The surface this binder covers on Xenopus laevis leucine-rich repeat-containing protein 57 runs from a row of strands and loops, where charged and greasy side chains mingle, to a helix at the end of the chain. The structures and outcomes described here were all computed, not measured.

Target sequence: MGNSALKAHIETAQKTGVFQLTDKGLTEFPEDLQRLSGNLRTIDLSSNKIEVVPPMMGKFSLLKSLSLNNNRISRLPDELCKLKKLETLHLNGNQISQLPADFVQLLALKTLNLSGNRLKTLPAQLFKLRNLDVVDLSKNRIQAIPDEVSGLQAIELNLNQNQISQISVNISHCPRLKVLRLEENCLELSMLPPSILSDSQISLLAVEGNLFEIKKLRDLEGYDKYMEKFTATRKKFA

Starting minibinder, 64 residues: MLTDAEVDEALRRAMNGPGSVIEGVKALLERLRRARAAASGEDAARLRRHERRAQRMLDHLYDD

Folding the sequences together gives this model.
Amino acid sequence: MGNSALKAHIETAQKTGVFQLTDKGLTEFPEDLQRLSGNLRTIDLSSNKIEVVPPMMGKFSLLKSLSLNNNRISRLPDELCKLKKLETLHLNGNQISQLPADFVQLLALKTLNLSGNRLKTLPAQLFKLRNLDVVDLSKNRIQAIPDEVSGLQAIELNLNQNQISQISVNISHCPRLKVLRLEENCLELSMLPPSILSDSQISLLAVEGNLFEIKKLRDLEGYDKYMEKFTATRKKFA
Amino acid sequence: MLTDAEVDEALRRAMNGPGSVIEGVKALLERLRRARAAASGEDAARLRRHERRAQRMLDHLYDD
């Protein structure tokens, strides 16, 4: 990227608080952004070739939105966890296999997209994030929904296209979970706790493409109760 | 101009597609607000009704 082009983008970002440089083949996080650390509320560096998120990331104390999707990132620096105002984090289409332990400190986070990464487990850090609304973990390598999931505050959890074969009954105790997507996993019908249908807030359960015919879902206790919730939600669109 | 049919289709895709319902409805709401800002009279009123419709869905998802 030439100096004059970068200067123009920096000049615009100084006025708007938004820095956007997408689909430009960048291999490194632009060092010059540090000059704007006290100003930027939005950084969009999606669809580049960035491999390293540098420690300077922690200096963007006003940042509310960070898009690094479709890059080549495998690790997140601990300094990312200092972004106390961060509400939206797009990391989909990278090579991430774990989150930093301090990720629990992103208490303002509402939307997290980690689709298309290399996660083998549902990150336990997410169960501590009280403002989390939407989590996309589709297209990872996750094998189970653990007992600790009951701490998840998300309204939507997308686990499509994972390798899930075990689901804790505690998924039914998630206080706000209404949309649970588990399409194209490794679930047998016996692994679905009936309480998902009978005793949870889940009104959209997507389970096509598992190890059972979808019509057999009707055989589970609580199916009629779930269908009442599902149907009632759909009517609000009419 | 954002038509009634396009709004209906966008809501249907948000609910029935594999993506986030919340994010899909928020995106539609932003489209509606922009379209209403550029509209007047009956078209603005029509788009405002769709805004309220989309907002009710968000309110439902965030309640309880």

Below, residues numbered up to 64 are the binder's, and higher numbers are the target's. At the start, binder helices 1 and 3 met target F237. The loop after helix 1 hydrogen-bonded to R181, helix 2 began against E156, and the end of helix 3 reached D133, I155 and K178.

Round 1 tried L11H/G17Y, and predicted target engagement fell sharply. H11 in helix 1 still met F237, and Y17 in the loop kept the backbone hydrogen bond to R181, though Y62 lost its bond to D133. Those contacts hardly explain so large a drop. A polar histidine may suit F237 poorly, or the loop may need glycine's flexibility.

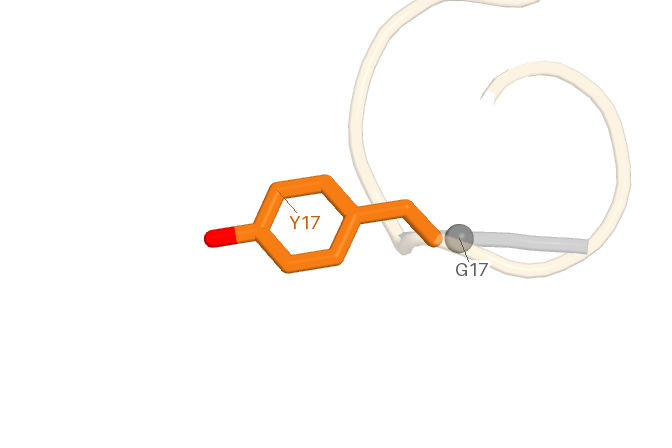
G17Y, with no target residue near enough to draw; close-ups show the old side chain in gray, the new one in orange and target residues in blue. The close-ups each come from a single predicted structure, whose polar contacts are dashed; a bond that most other predictions lack is treated as absent in the text.

With L11I/G19Y/R53F/M57W in round 2, the design was predicted to bind more loosely, so the start remained the baseline. I11 and W57 stayed against F237, but Y19 lost glycine's backbone bond to R181, and neighboring G17 lost its own. F53, whose side chain cannot hydrogen-bond, gave up arginine's link to the F237 backbone. Any of these losses could have contributed.

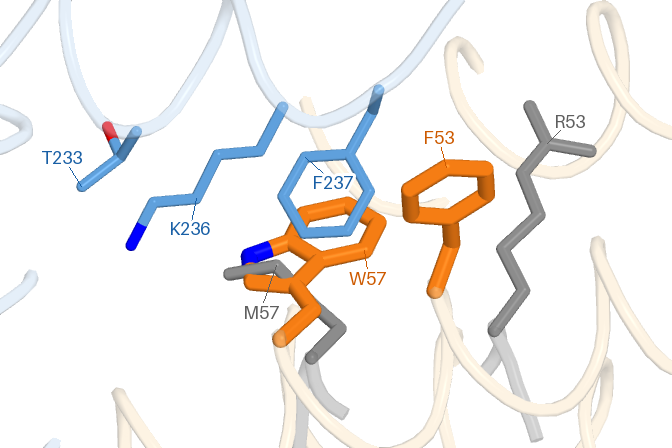
M57W and R53F beside target T233, K236 and F237.

Round 3 tested H60Y alone. Computationally, it bound slightly more favorably and became the baseline. Histidine, late in helix 3, had hydrogen-bonded to K178 and K236. Tyrosine instead lay against K178, T233 and K236 and bonded to S203 and T233. Its longer reach plausibly suits a site where lysine carbon chains sit beside small hydroxyl-bearing residues.

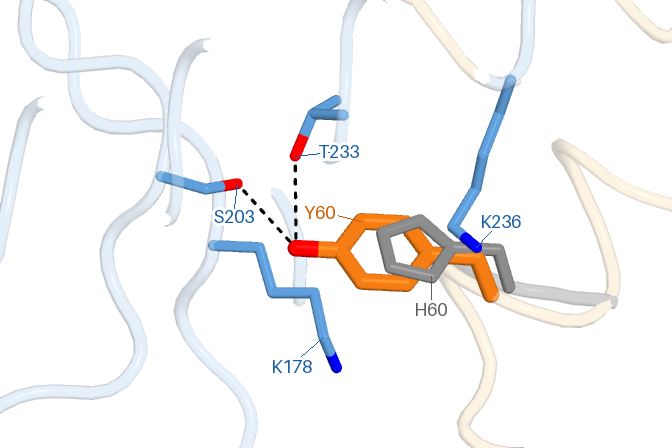
H60Y among target K178, S203, T233 and K236.

Round 4's M15F/V21A/Q55E/M57V was predicted to be about as good a binder as the baseline and was not kept. F15 added F230 and R234 to methionine's contacts with L204, T233 and F237. A21 kept its backbone bond to E156 but leaned on F237 instead, V57 traded T233 for K236, and position 55 made no lasting contact either way. Gains and losses may have cancelled.

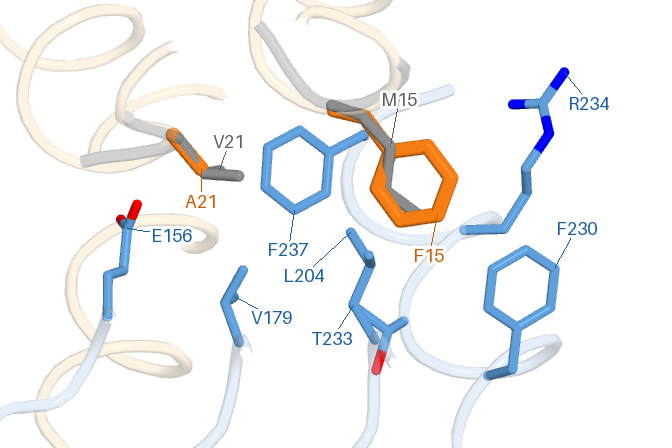
M15F and V21A with target residues including E156, L204, F230 and F237.

In round 5, R53W/Y60D reduced predicted engagement and was dropped. W53 spread over K235, K236 and F237, replacing arginine's backbone partners with K235. D60 had only a backbone bond to K178 in place of tyrosine's network. An acid near lysines sounds attractive, but aspartate may be too short to stand in for a ring, although the tryptophan could share the blame.

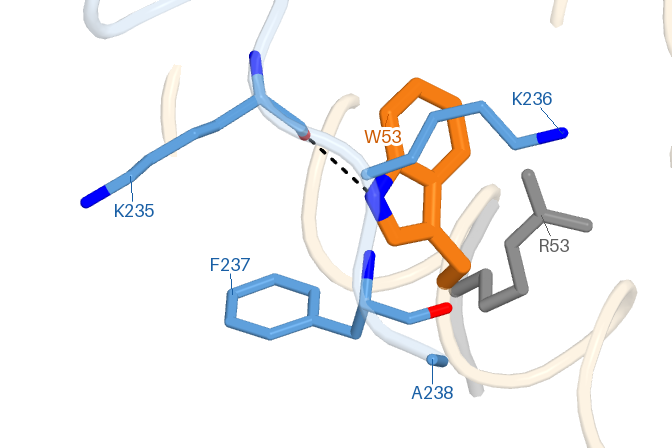
R53W beside target K235, K236, F237 and A238.

Round 6 paired V21A/L61F, which was modelled to bind more loosely and was set aside. Alanine held the backbone bond to E156 but lost valine's snug fit against that residue. F61, near the end of helix 3, touched I155 as leucine had, without the backbone bond to K178. This round alone could not separate the two effects.

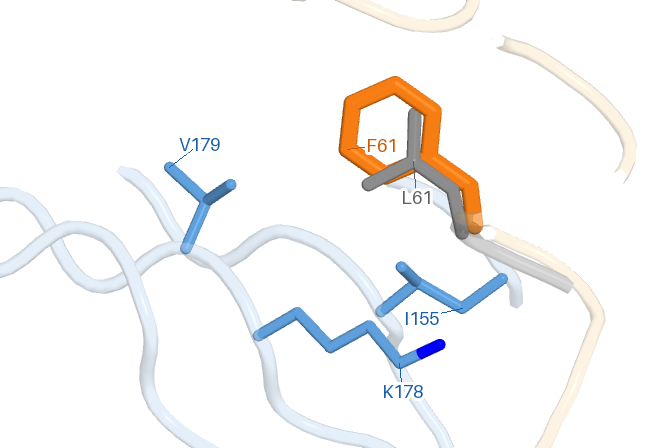
L61F near target I155, K178 and V179.

The binder carrying L11F in round 7 was computed to bind comparably to the baseline, which stayed in place. Leucine had rested on F237, whereas phenylalanine found no consistent partner. The loop lost bonds to R181 while R53 and R56 gained contacts with F237 and K236, respectively, perhaps evening things out.

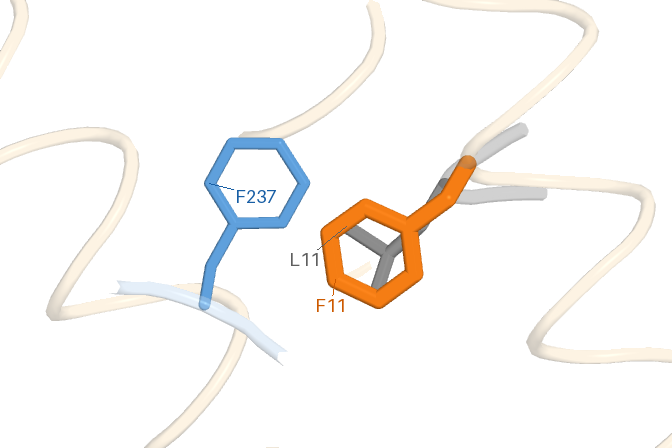
L11F and target F237.

Round 8's Y60H/Y62F was expected to be a roughly equal binder and was not adopted. H60 kept the T233 hydrogen bond and stayed against T233 and K236, but no longer reached S203 or K178. F62 covered D133 and I155 just as tyrosine had, suggesting that the ring matters more there than the hydroxyl.

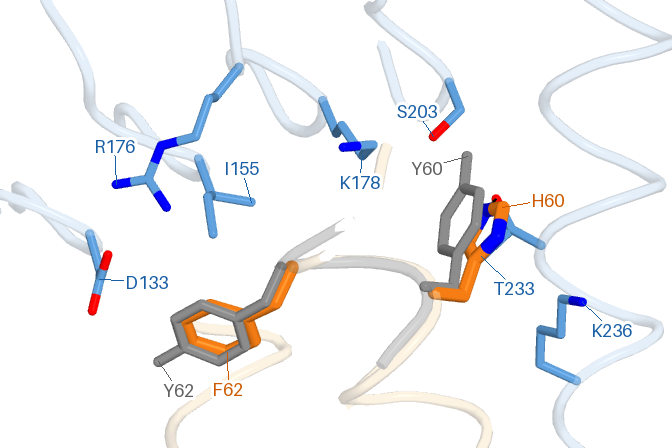
Y60H and Y62F with target residues including D133, I155, T233 and K236.

Round 9 isolated L61F, and predicted engagement was about unchanged, so the baseline held. The ring touched K178 and F237 as well as I155, but the backbone bond to K178 went, as did D63's salt bridge to that lysine. With L61F neutral by itself, round 6's loss pointed toward V21A, alone or in combination.

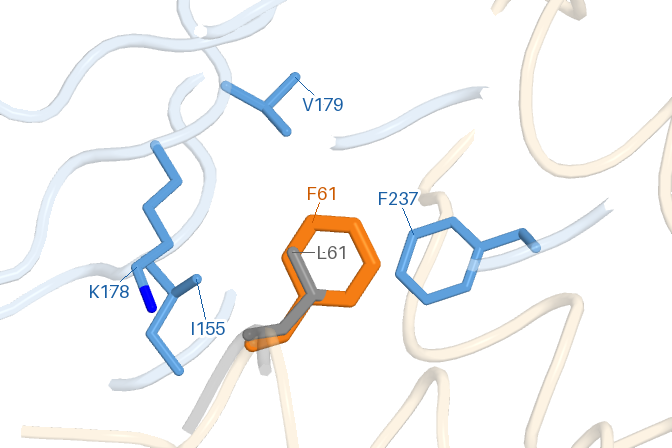
L61F among target I155, K178, V179 and F237.

With M15F/M57V in round 10, the design was predicted to bind more tightly and became the baseline. F15 again spanned L204, F230, T233, R234 and F237, a patch whose rings and carbon chains should suit an aromatic side chain. The smaller V57 gave up T233 but kept F237, which V21 now touched too. F15's wider coverage is a tempting explanation, but neither mutation was tested alone. The same pair had gained nothing in round 4 alongside V21A/Q55E, casting further suspicion on alanine at 21.

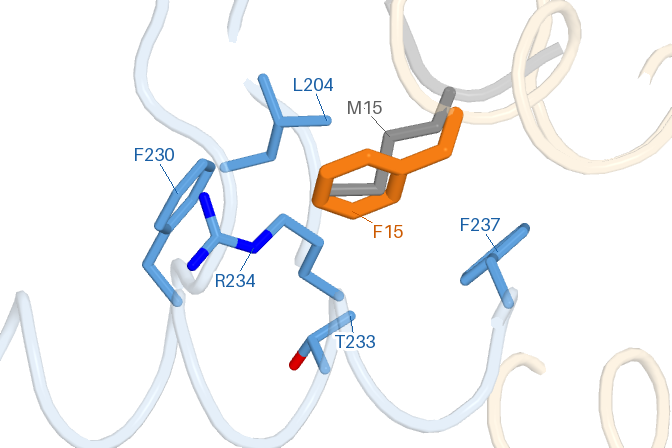
M15F among target L204, F230, T233, R234 and F237.

Round 11 tried R53Q/Y60H, which bound comparably in the computation and was not kept. Glutamine in helix 3 hydrogen-bonded to the backbones of K236 and A238, where arginine had reached only A238, so a positive charge seemed unnecessary. H60 covered less surface than tyrosine but kept the T233 bond and added a backbone bond to K178.

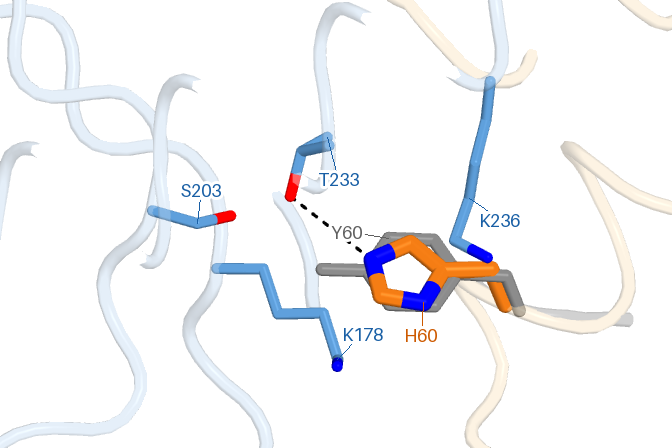
Y60H beside target K178, S203, T233 and K236.

Round 12's L11F/H50Y/R53Q/L61F was predicted to be the slightly stronger binder, and all four mutations entered the baseline. Where L61 had only grazed the target, F61 settled against I155, K178, V179 and F237. F11 kept leucine's contact with F237, Q53 again bonded to the K236 and A238 backbones, and position 50 stayed off the interface. Better filling of a greasy hollow may have helped, but L11F and L61F had each been neutral on an earlier baseline, so the credit belongs to the combination.

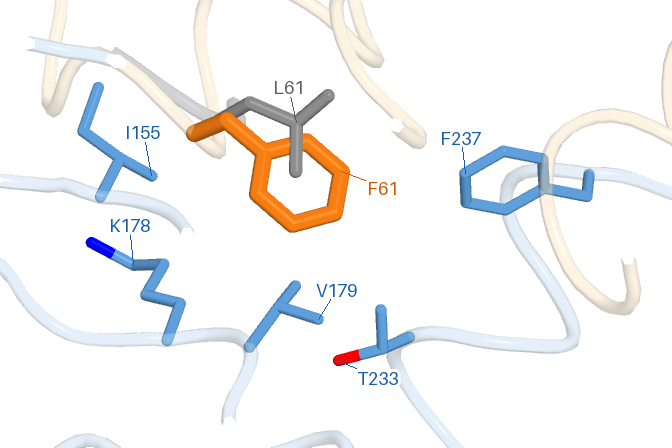
L61F with target I155, K178, V179, T233 and F237.

In round 13, V21H/Y60S/F61W/Y62N greatly reduced predicted engagement and was discarded. S60 and N62 merely brushed surfaces that the tyrosines had covered, and the hydrogen bonds to S203, T233 and D133 disappeared. H21 kept valine's contacts, while W61 exchanged K178 and V179 for T233 and a bond to E156. Shrinking both tyrosines is a plausible cause, though added bulk at 21 or 61 could also have hurt.

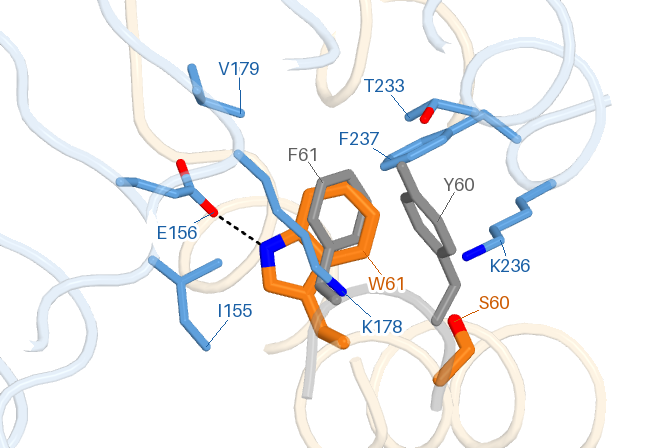
F61W and Y60S with target residues including I155, E156, K178, T233 and F237.

Round 14's F11L/E23Q/Q53I/Y60H was modelled to bind much like the baseline, which was retained. L11 still met F237, position 23 in helix 2 remained at the fringe of the interface, and H60 behaved as in round 11. Isoleucine could not make glutamine's hydrogen bonds, but R56 picked up the K236 backbone, possibly compensating.

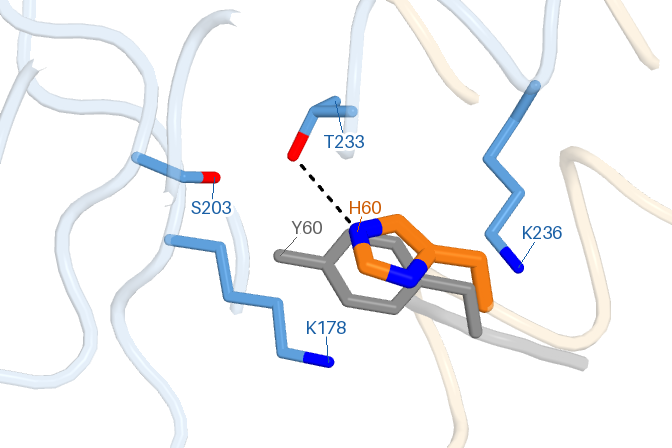
Y60H near target K178, S203, T233 and K236.

Round 15 tested I22H alone. Computationally, it bound far less favorably and was rejected. Isoleucine, early in helix 2, had nestled against V134, I155 and E156. Histidine retained only the V134 contact and the backbone bond to E156. Farther away, F11 lost F237 and F15 lost L204 and F230, suggesting that a flat, polar ring on this greasy spot shifted how the binder sat.

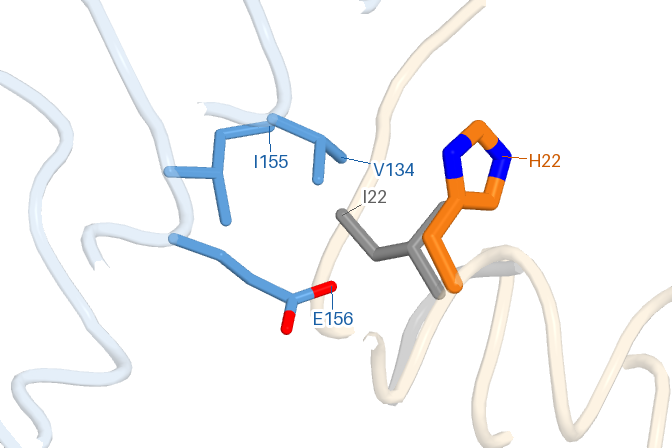
I22H beside target V134, I155 and E156.

The best design overall came from round 12. It carried L11F/M15F/H50Y/R53Q/M57V/H60Y/L61F, had a confidently modelled interface, and was predicted to bind far better than the start.

Final sequence: MLTDAEVDEAFRRAFNGPGSVIEGVKALLERLRRARAAASGEDAARLRRYERQAQRVLDYFYDD

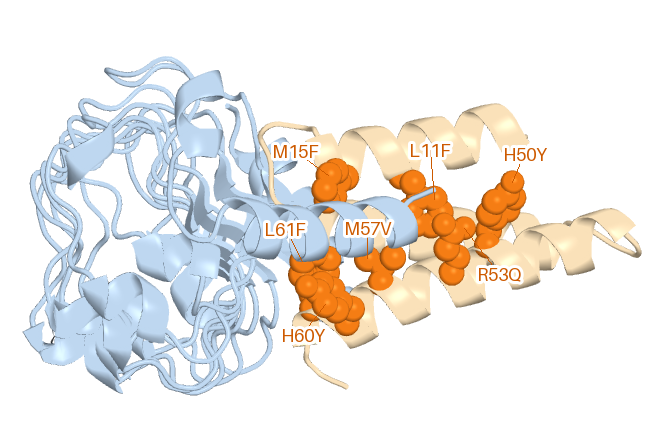
The final complex, with the target in pale blue, the binder in pale orange and the side chains that differ from the start as orange spheres.

For this target, the predictions favor a binder that surrounds F237 with hydrophobic side chains, here at positions 11, 15, 21, 25, 57 and 61. Phenylalanine at 15, paired with valine at 57, extends that cover across L204 and F230, while either leucine or phenylalanine serves at 11 and 61. On the strands, they favor isoleucine at 22 against V134 and I155, probably valine at 21, and backbone hydrogen bonds to E156 and R181. Helix 3 does best with a hydrogen-bonding ring at 60, tyrosine perhaps narrowly over histidine, and an aromatic ring at 62 over D133 and I155. Position 53 is more forgiving, with glutamine or arginine able to reach the target's terminal backbone.

The clearest thing to avoid is histidine at 22. With less certainty, because these mutations came in groups, the predictions also disfavor small polar residues at 60 and 62, alanine at 21, histidine at 11, and bulky replacements for the loop glycines at 17 and 19.